# Designing a minibinder against a putative gamma-glutamylcyclotransferase

The target is a putative bacterial gamma-glutamylcyclotransferase.

Target sequence: MENVFSYGTLQDPVIQQKLIGRTSKGAKASLNGFRREEIKIDNSIYWILVPDKNTIEKITGQVFEITTAELKAFDDYEGKEYKRSFVELNTGEAAWVYHQ

Starting binder: GVEEFSIRNLSIAERKRILKSLARRAGIDDEEVEKLADEGLDSDDPAEIYRAYRTLENKLPGRLSLGDARFLRALFRAILGEQ

Co-folded model of the target and the binder:
Amino acid sequence: MENVFSYGTLQDPVIQQKLIGRTSKGAKASLNGFRREEIKIDNSIYWILVPDKNTIEKITGQVFEITTAELKAFDDYEGKEYKRSFVELNTGEAAWVYHQ
Amino acid sequence: GVEEFSIRNLSIAERKRILKSLARRAGIDDEEVEKLADEGLDSDDPAEIYRAYRTLENKLPGRLSLGDARFLRALFRAILGEQ
């Protein structure tokens, strides 16, 4: 079993149902050591996660317990633009997070 | 990624619900989210659908992650393409 922290669309039960054929019950959690950084693309403003061990920012989301096979489906969904890092949540639990 | 597979397999109701979820995560008030989604998704007129999307898009600078923003755009494209 693998833990995945999501701050995005992987939190959506409909998305999970389509990707892995079930909905994993999530638990609310916060990610430490990352901050939101603004980026501008074609006059539009978005944010991405960047590592920052000195930040006081808490990134809220959910942690899900999934199988290794289901993690593969999440990897395919997030695509090549995201990388996956193994990180510590505010609870002390370790989880995978997708980020730029 | 967030691209064609996931969205093509979504019903109209599912697309509407996910659009609402994205807007709420961006901090838009529940009442406003319902109004924009209903007006955009329930309209038969492509211009009205586009206007509702532009109204939503104008509220979003800095409020969505890059990934969420790309998903929202793909949802809108799929909704408009069914008109």

All structures and binding effects described here are computed predictions, not measurements.

## p.Glu3Arg + p.Ser6Ile + p.Ser65Asn

What follows from two substitutions in the binder's first helix and one in a loop?

Result: Binding is predicted to strengthen, and this variant becomes the working design. Arg3 and Ile6 replace residues with no steady contact. Both meet target Tyr77, and Ile6 also reaches target Lys18 and Leu19. Asn65 keeps target Trp47 and adds Tyr7. Binder Asp68 gains a hydrogen bond to the target, while Gly1 and Arg73 each lose one. Added nonpolar contact plausibly helps, but no substitution is isolated.

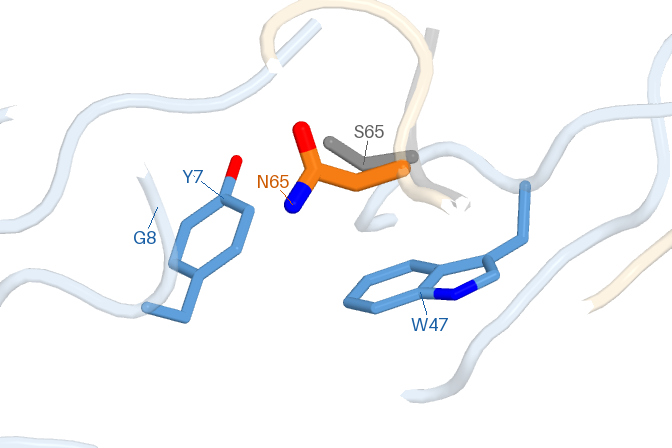
p.Ser65Asn beside target Tyr7, Gly8 and Trp47, with the old side chain gray, the new orange and target residues blue. The close-ups each come from a single predicted structure, whose polar contacts are dashed; the text counts only contacts that most of the models share.

## p.Asn9Tyr + p.Glu14Tyr + p.Ser21His

How do aromatic rings fare in the first two helices?

Result: A large predicted loss, with no reliable placement of the binder. Previously, Asn9 hydrogen-bonds through its backbone to target Lys18, Glu14 meets target Val14 and salt-bridges Lys18, and Ser21 grazes target Asp12. The rings may crowd this region.

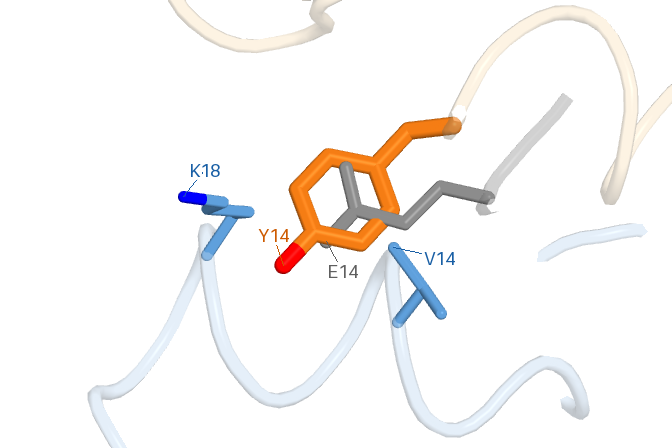
p.Glu14Tyr with target Val14 and Lys18.

## p.Arg3Thr + p.Leu64Ile

Do beta-branched residues suit the first helix and the loop at 64?

Result: Binding is predicted to weaken sharply, and the binder's position becomes uncertain. Threonine may be too short to reach target Tyr77 as Arg3 does. Leu64 bonds to target Trp47 backbone to backbone, which isoleucine could in principle also do.

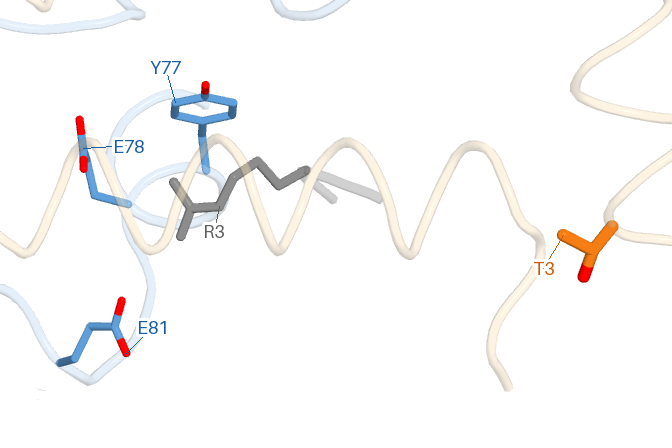
p.Arg3Thr overlaid on the earlier design's pose, near target Tyr77, Glu78 and Glu81.

## p.Leu10Asn + p.Arg63Phe

What if one loop turns more polar and another more hydrophobic?

Result: The predicted loss is large, and no dependable complex emerges. Leu10 rests against target Lys18, whose hydrocarbon stem may suit asparagine poorly. Arg63 uses its backbone to bond to target Trp47, so phenylalanine's role is unclear.

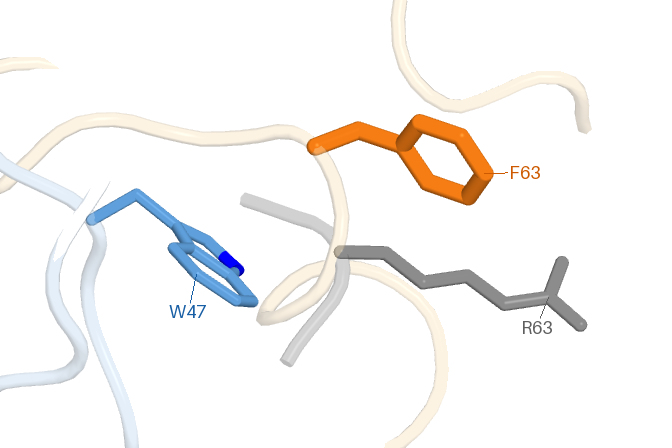
p.Arg63Phe with target Trp47.

## p.Asn9Tyr + p.Leu10Tyr

What do adjacent tyrosines do where the first helix ends?

Result: They are predicted to weaken binding greatly. Tyr10 keeps target Lys18 and adds Val14, but Tyr9 gives up the hydrogen bond to Lys18, and binder Ile18 loses target Ile15. Bulk may disturb the fit against this target helix, despite new contacts elsewhere.

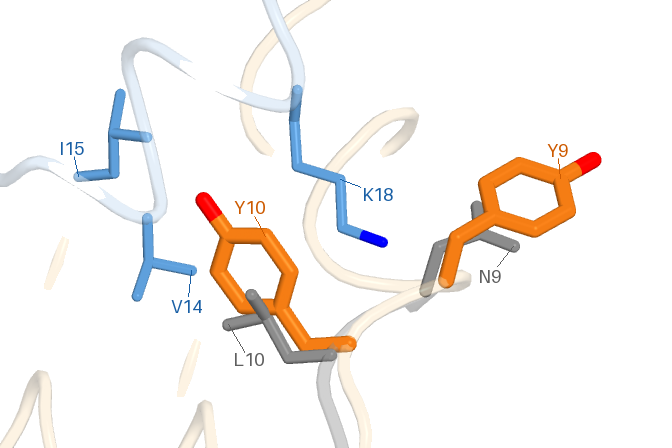
p.Leu10Tyr and p.Asn9Tyr with target Val14, Ile15 and Lys18.

## p.Ile6Val + p.Arg25Glu + p.Phe71Ile

What comes of two smaller hydrophobic residues and a charge reversal?

Result: A steep predicted loss, without a trustworthy binding position. Ile6 and Phe71, the latter against target Thr9 and Ile15, supply bulk that smaller residues may not replace. Glu25, replacing an arginine against target Gly8, could be repelled by nearby target Asp12.

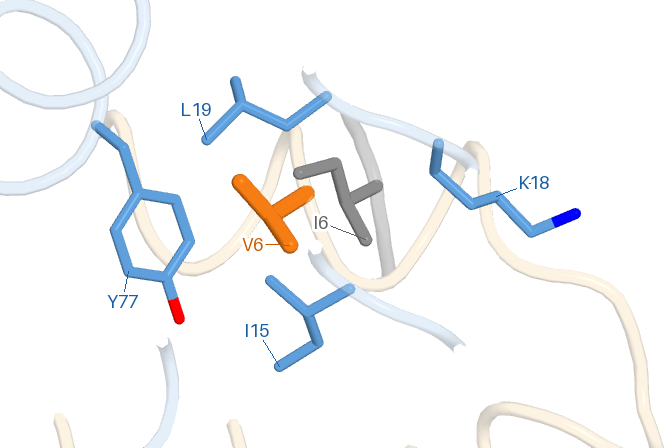
p.Ile6Val overlaid on the earlier design's pose, near target Ile15, Lys18, Leu19 and Tyr77.

## p.Glu14Leu + p.Glu57Leu

Can leucines replace glutamates in the second and fourth helices?

Result: Binding is predicted to weaken. Leu14 still meets target Val14 but cannot salt-bridge Lys18, which may contribute. Residue 57 shifts its faint contact from target Ser44 to Tyr46, and binder Leu66 loses target Ile41.

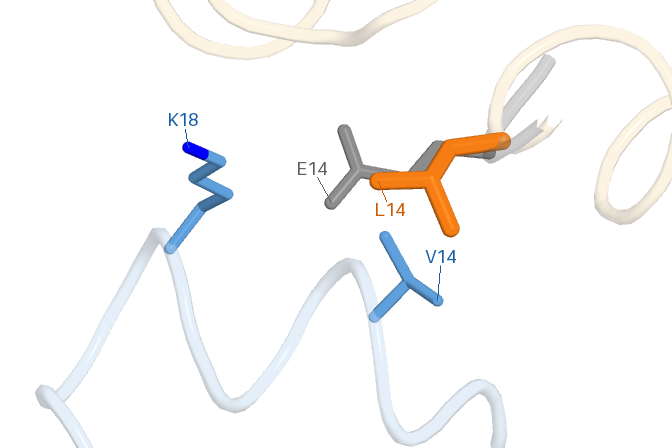
p.Glu14Leu with target Val14 and Lys18.

## p.Asn9Ser + p.Pro61Ser

What do serines do in the first helix and the loop at 61?

Result: A predicted gain, and both join the working design. Ser9 retains the backbone hydrogen bond to target Lys18, and Ser61, like proline, only brushes target Ile45. These contacts do not explain the improvement.

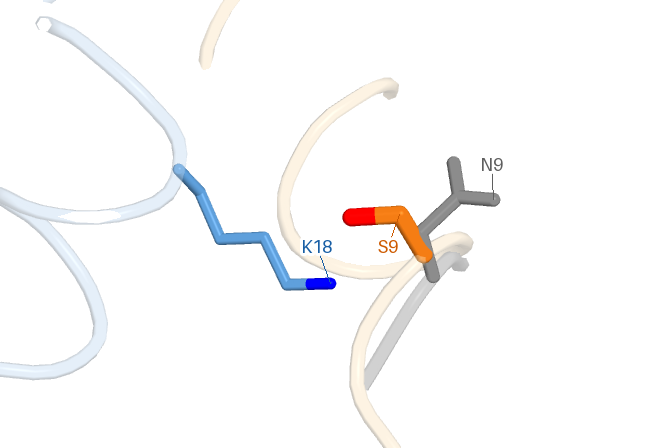
p.Asn9Ser with target Lys18.

## p.Arg25Ile + p.Asn65Gln + p.Arg73Tyr

What happens when two helical arginines lose their charge and residue 65 lengthens?

Result: Predicted binding weakens markedly. Gln65 adds a hydrogen bond to target Tyr82, but Ile25 loosens against target Gly8 and lacks the salt bridge Arg25 now makes to Asp12. Tyr73 loses a faint contact with target Tyr46. Removing Arg25 is a plausible, unisolated cause.

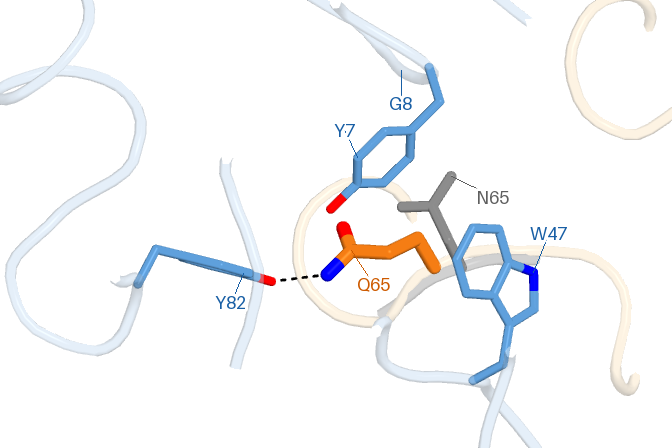
p.Asn65Gln with target Tyr7, Gly8, Trp47 and Tyr82.

## p.Leu10Val + p.Ser21Asp + p.Glu57Asp

How does the binder respond to a shorter residue 10 and two aspartates?

Result: The variant shows a large predicted loss and cannot be placed reliably. Val10 may fall short of target Lys18, Asp21 brings like charge near target Asp12, and Asp57 may miss the hydrogen bond Glu57 makes to target Ser44.

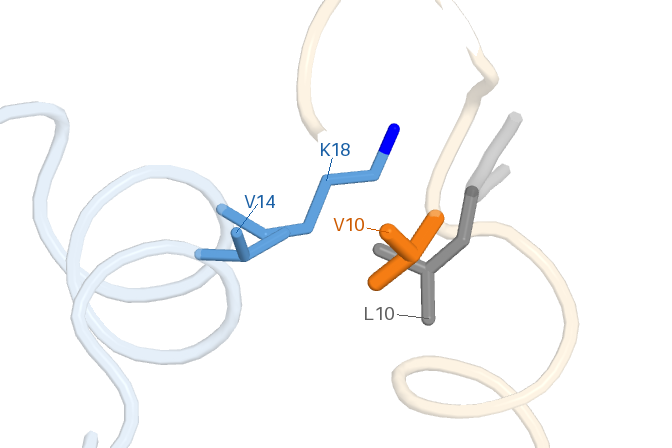
p.Leu10Val with target Val14 and Lys18.

## p.Leu64Met + p.Gly67Leu

What do methionine and leucine bring where the loop enters the fifth helix?

Result: Predicted binding is essentially unchanged, so neither is kept. Both preserve their backbone bonds, to target Trp47 and Tyr82 respectively. Met64 adds target Tyr46, and Leu67 nestles against target Tyr7, Glu78 and Tyr82. Lost contacts from binder Ile18 and Arg25 may offset these additions.

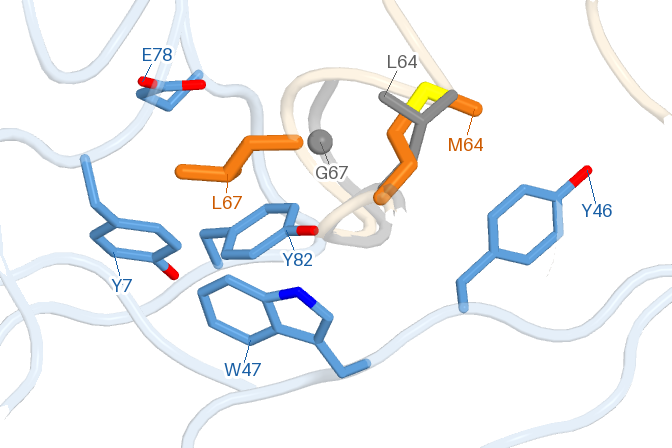
p.Gly67Leu and p.Leu64Met with target Tyr7, Tyr46, Trp47, Glu78 and Tyr82.

## p.Glu14Ser + p.Ser61Pro

What if residue 14 shrinks and proline returns to 61?

Result: The pair is predicted to weaken binding. Ser14 only skims target Val14, which glutamate contacts firmly, while residue 61 stays marginal against target Ile45. Either that lost contact or a stiffer loop could be responsible.

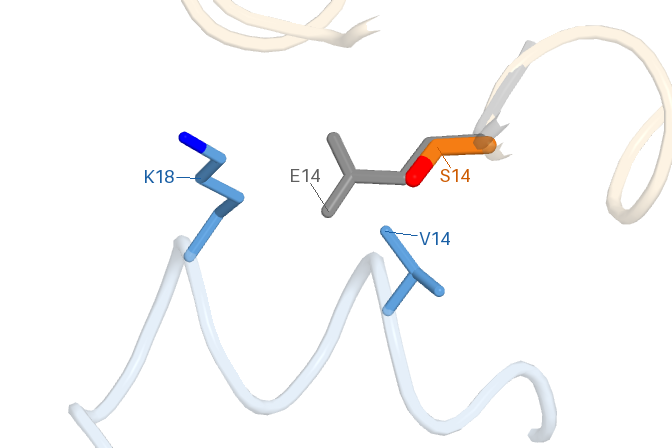
p.Glu14Ser with target Val14 and Lys18.

## p.Ile18Val + p.Leu64Ile

How do conservative hydrophobic swaps in the second helix and the loop fare?

Result: No appreciable change is predicted, and the working design stands. Val18 still meets target Val14 and Ile15. Ile64 keeps the backbone bond to target Trp47 and adds Tyr46. This tolerance casts suspicion on Thr3 in the earlier p.Arg3Thr + p.Leu64Ile variant.

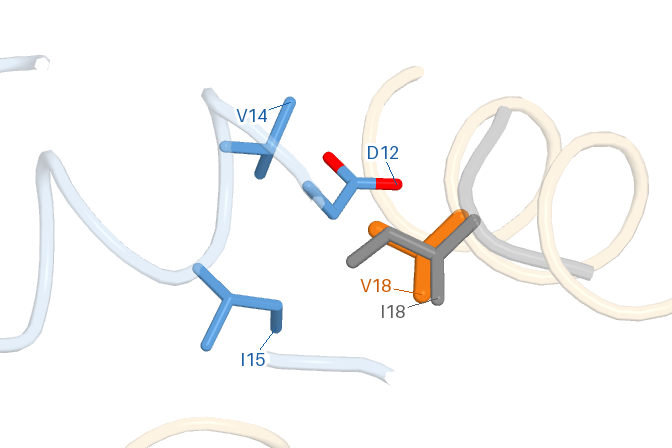
p.Ile18Val with target Asp12, Val14 and Ile15.

## p.Glu14Asp + p.Arg73Gln

What about a shorter acid at 14 and an amide at 73?

Result: Predicted binding stays about level, and neither is adopted. Asp14 maintains contact with target Val14, and Gln73 turns a glancing contact with target Tyr46 into a hydrogen bond. Binder Arg17 takes over Arg25's salt bridge to target Asp12, perhaps compensating.

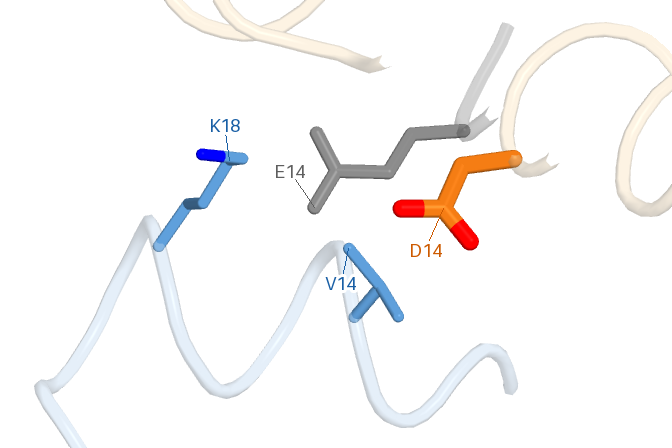
p.Glu14Asp with target Val14 and Lys18.

## p.Arg3Ser + p.Glu14Val + p.Ala69Ile

What follows from trimming two charged helical residues and enlarging an alanine?

Result: A heavy predicted loss, leaving the binding mode unresolved. Ser3 probably cannot reach target Tyr77, binder residue 14 loses its acid beside target Val14, and isoleucine may not fit where Ala69 meets target Tyr46.

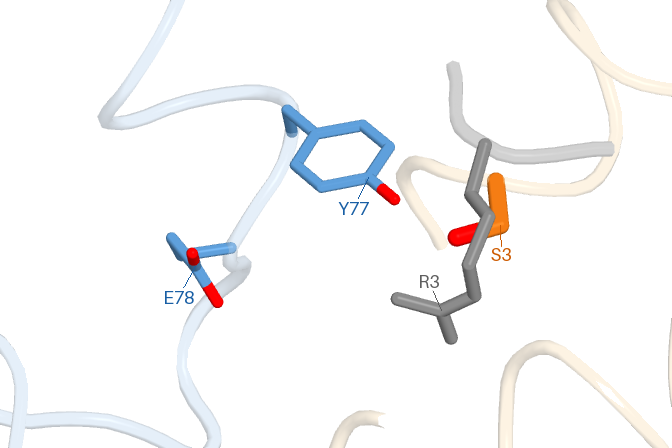
p.Arg3Ser with target Tyr77 and Glu78.

## p.Ile6Gln + p.Ser9Trp + p.Leu66Trp

How do a glutamine and two tryptophans suit the first and fifth helices?

Result: They are predicted to weaken binding substantially. Gln6 keeps target Leu19 but loses Lys18 and Tyr77, suggesting this site prefers a hydrophobic residue. Trp9 retains its backbone bond, and Trp66 adds target Ile39 to leucine's contacts. Binder Arg25 and Glu57 lose their polar links.

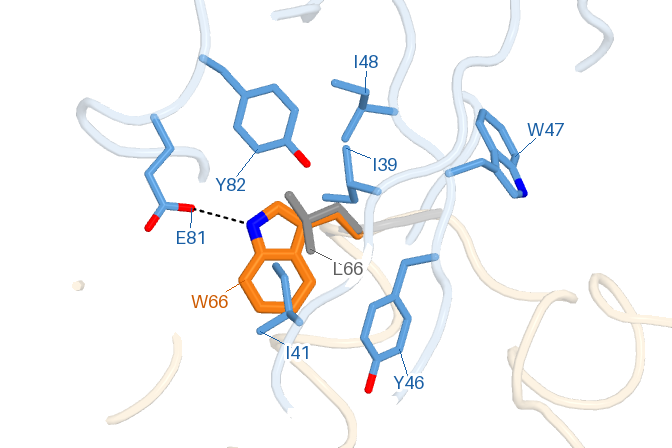
p.Leu66Trp with target Ile39, Ile41, Tyr46, Trp47, Ile48, Glu81 and Tyr82.

## p.Leu64Ser + p.Asn65Met

What if neighboring loop residues trade polar and hydrophobic character?

Result: The predicted effect is roughly neutral, so the working design remains. Ser64 still bonds to target Trp47, consistent with a mainly backbone role. Met65 extends to target Ile48 and Leu49, but polar links from binder Arg25, Glu57 and Arg63 disappear.

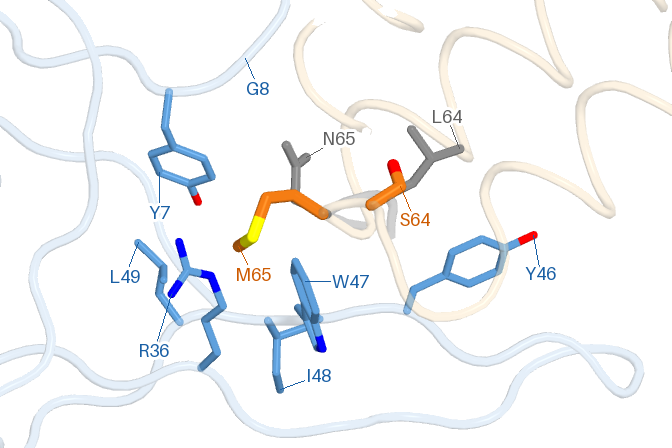
p.Asn65Met and p.Leu64Ser with target Tyr7, Gly8, Arg36, Tyr46, Trp47, Ile48 and Leu49.

## p.Gly67Asn + p.Asp68Glu + p.Phe71Met

What does reworking the start of the fifth helix do?

Result: It brings a large predicted loss. Asn67 forfeits the backbone bond to target Tyr82, Glu68 loses the hydrogen bond to target Thr9's backbone, and Met71 only grazes Thr9 while leaving Ile15. Since leucine is tolerated at 67, size there is unlikely to be the whole explanation.

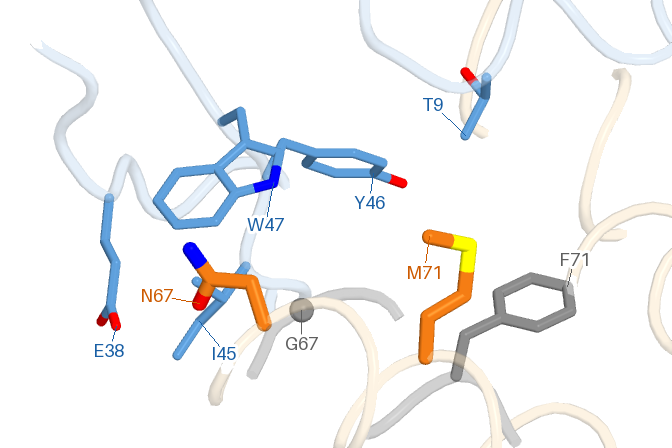
p.Phe71Met and p.Gly67Asn, with the old binder overlaid on the new pose, near target Thr9, Glu38, Ile45, Tyr46 and Trp47.

## The final design

The best design carries p.Glu3Arg + p.Ser6Ile + p.Asn9Ser + p.Pro61Ser + p.Ser65Asn. Its interface is modelled confidently, and it is predicted to bind far more strongly than the starting binder.

Final sequence: GVREFIIRSLSIAERKRILKSLARRAGIDDEEVEKLADEGLDSDDPAEIYRAYRTLENKLSGRLNLGDARFLRALFRAILGEQ

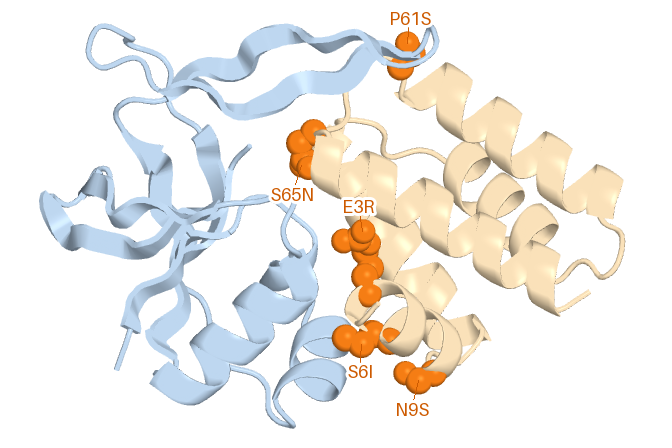
The final complex, with the target pale blue, the binder pale orange and side chains differing from the start as orange spheres.

## What this target wants from a binder

The predictions favor hydrophobic cover for the target's helices: binder Ile6 against Lys18, Leu19 and Tyr77, Leu10 against Lys18, Phe71 against Thr9 and Ile15, and isoleucine or valine at 18 against Val14 and Ile15. They also favor a long Arg3 over target Tyr77, a small residue at 9 and an acid at 14.

Along the target's strand, binder residues 62, 63, 64 and 66 make backbone hydrogen bonds to Ile45 and Trp47. Position 64 accepts varied side chains, while Leu66 covers target Ile41, Tyr46 and Ile48. Binder Arg25, Asp68 and Arg70 supply polar links to target Asp12, Thr9 and Glu81, respectively.

The predictions disfavor aromatic residues at binder position 9, short residues at 3, removal of the acid at 14, and replacement of Ile6, Leu10, Arg25 or Phe71. Extra contacts alone do not ensure a predicted gain. Because substitutions always come in groups, each single-position preference remains an inference.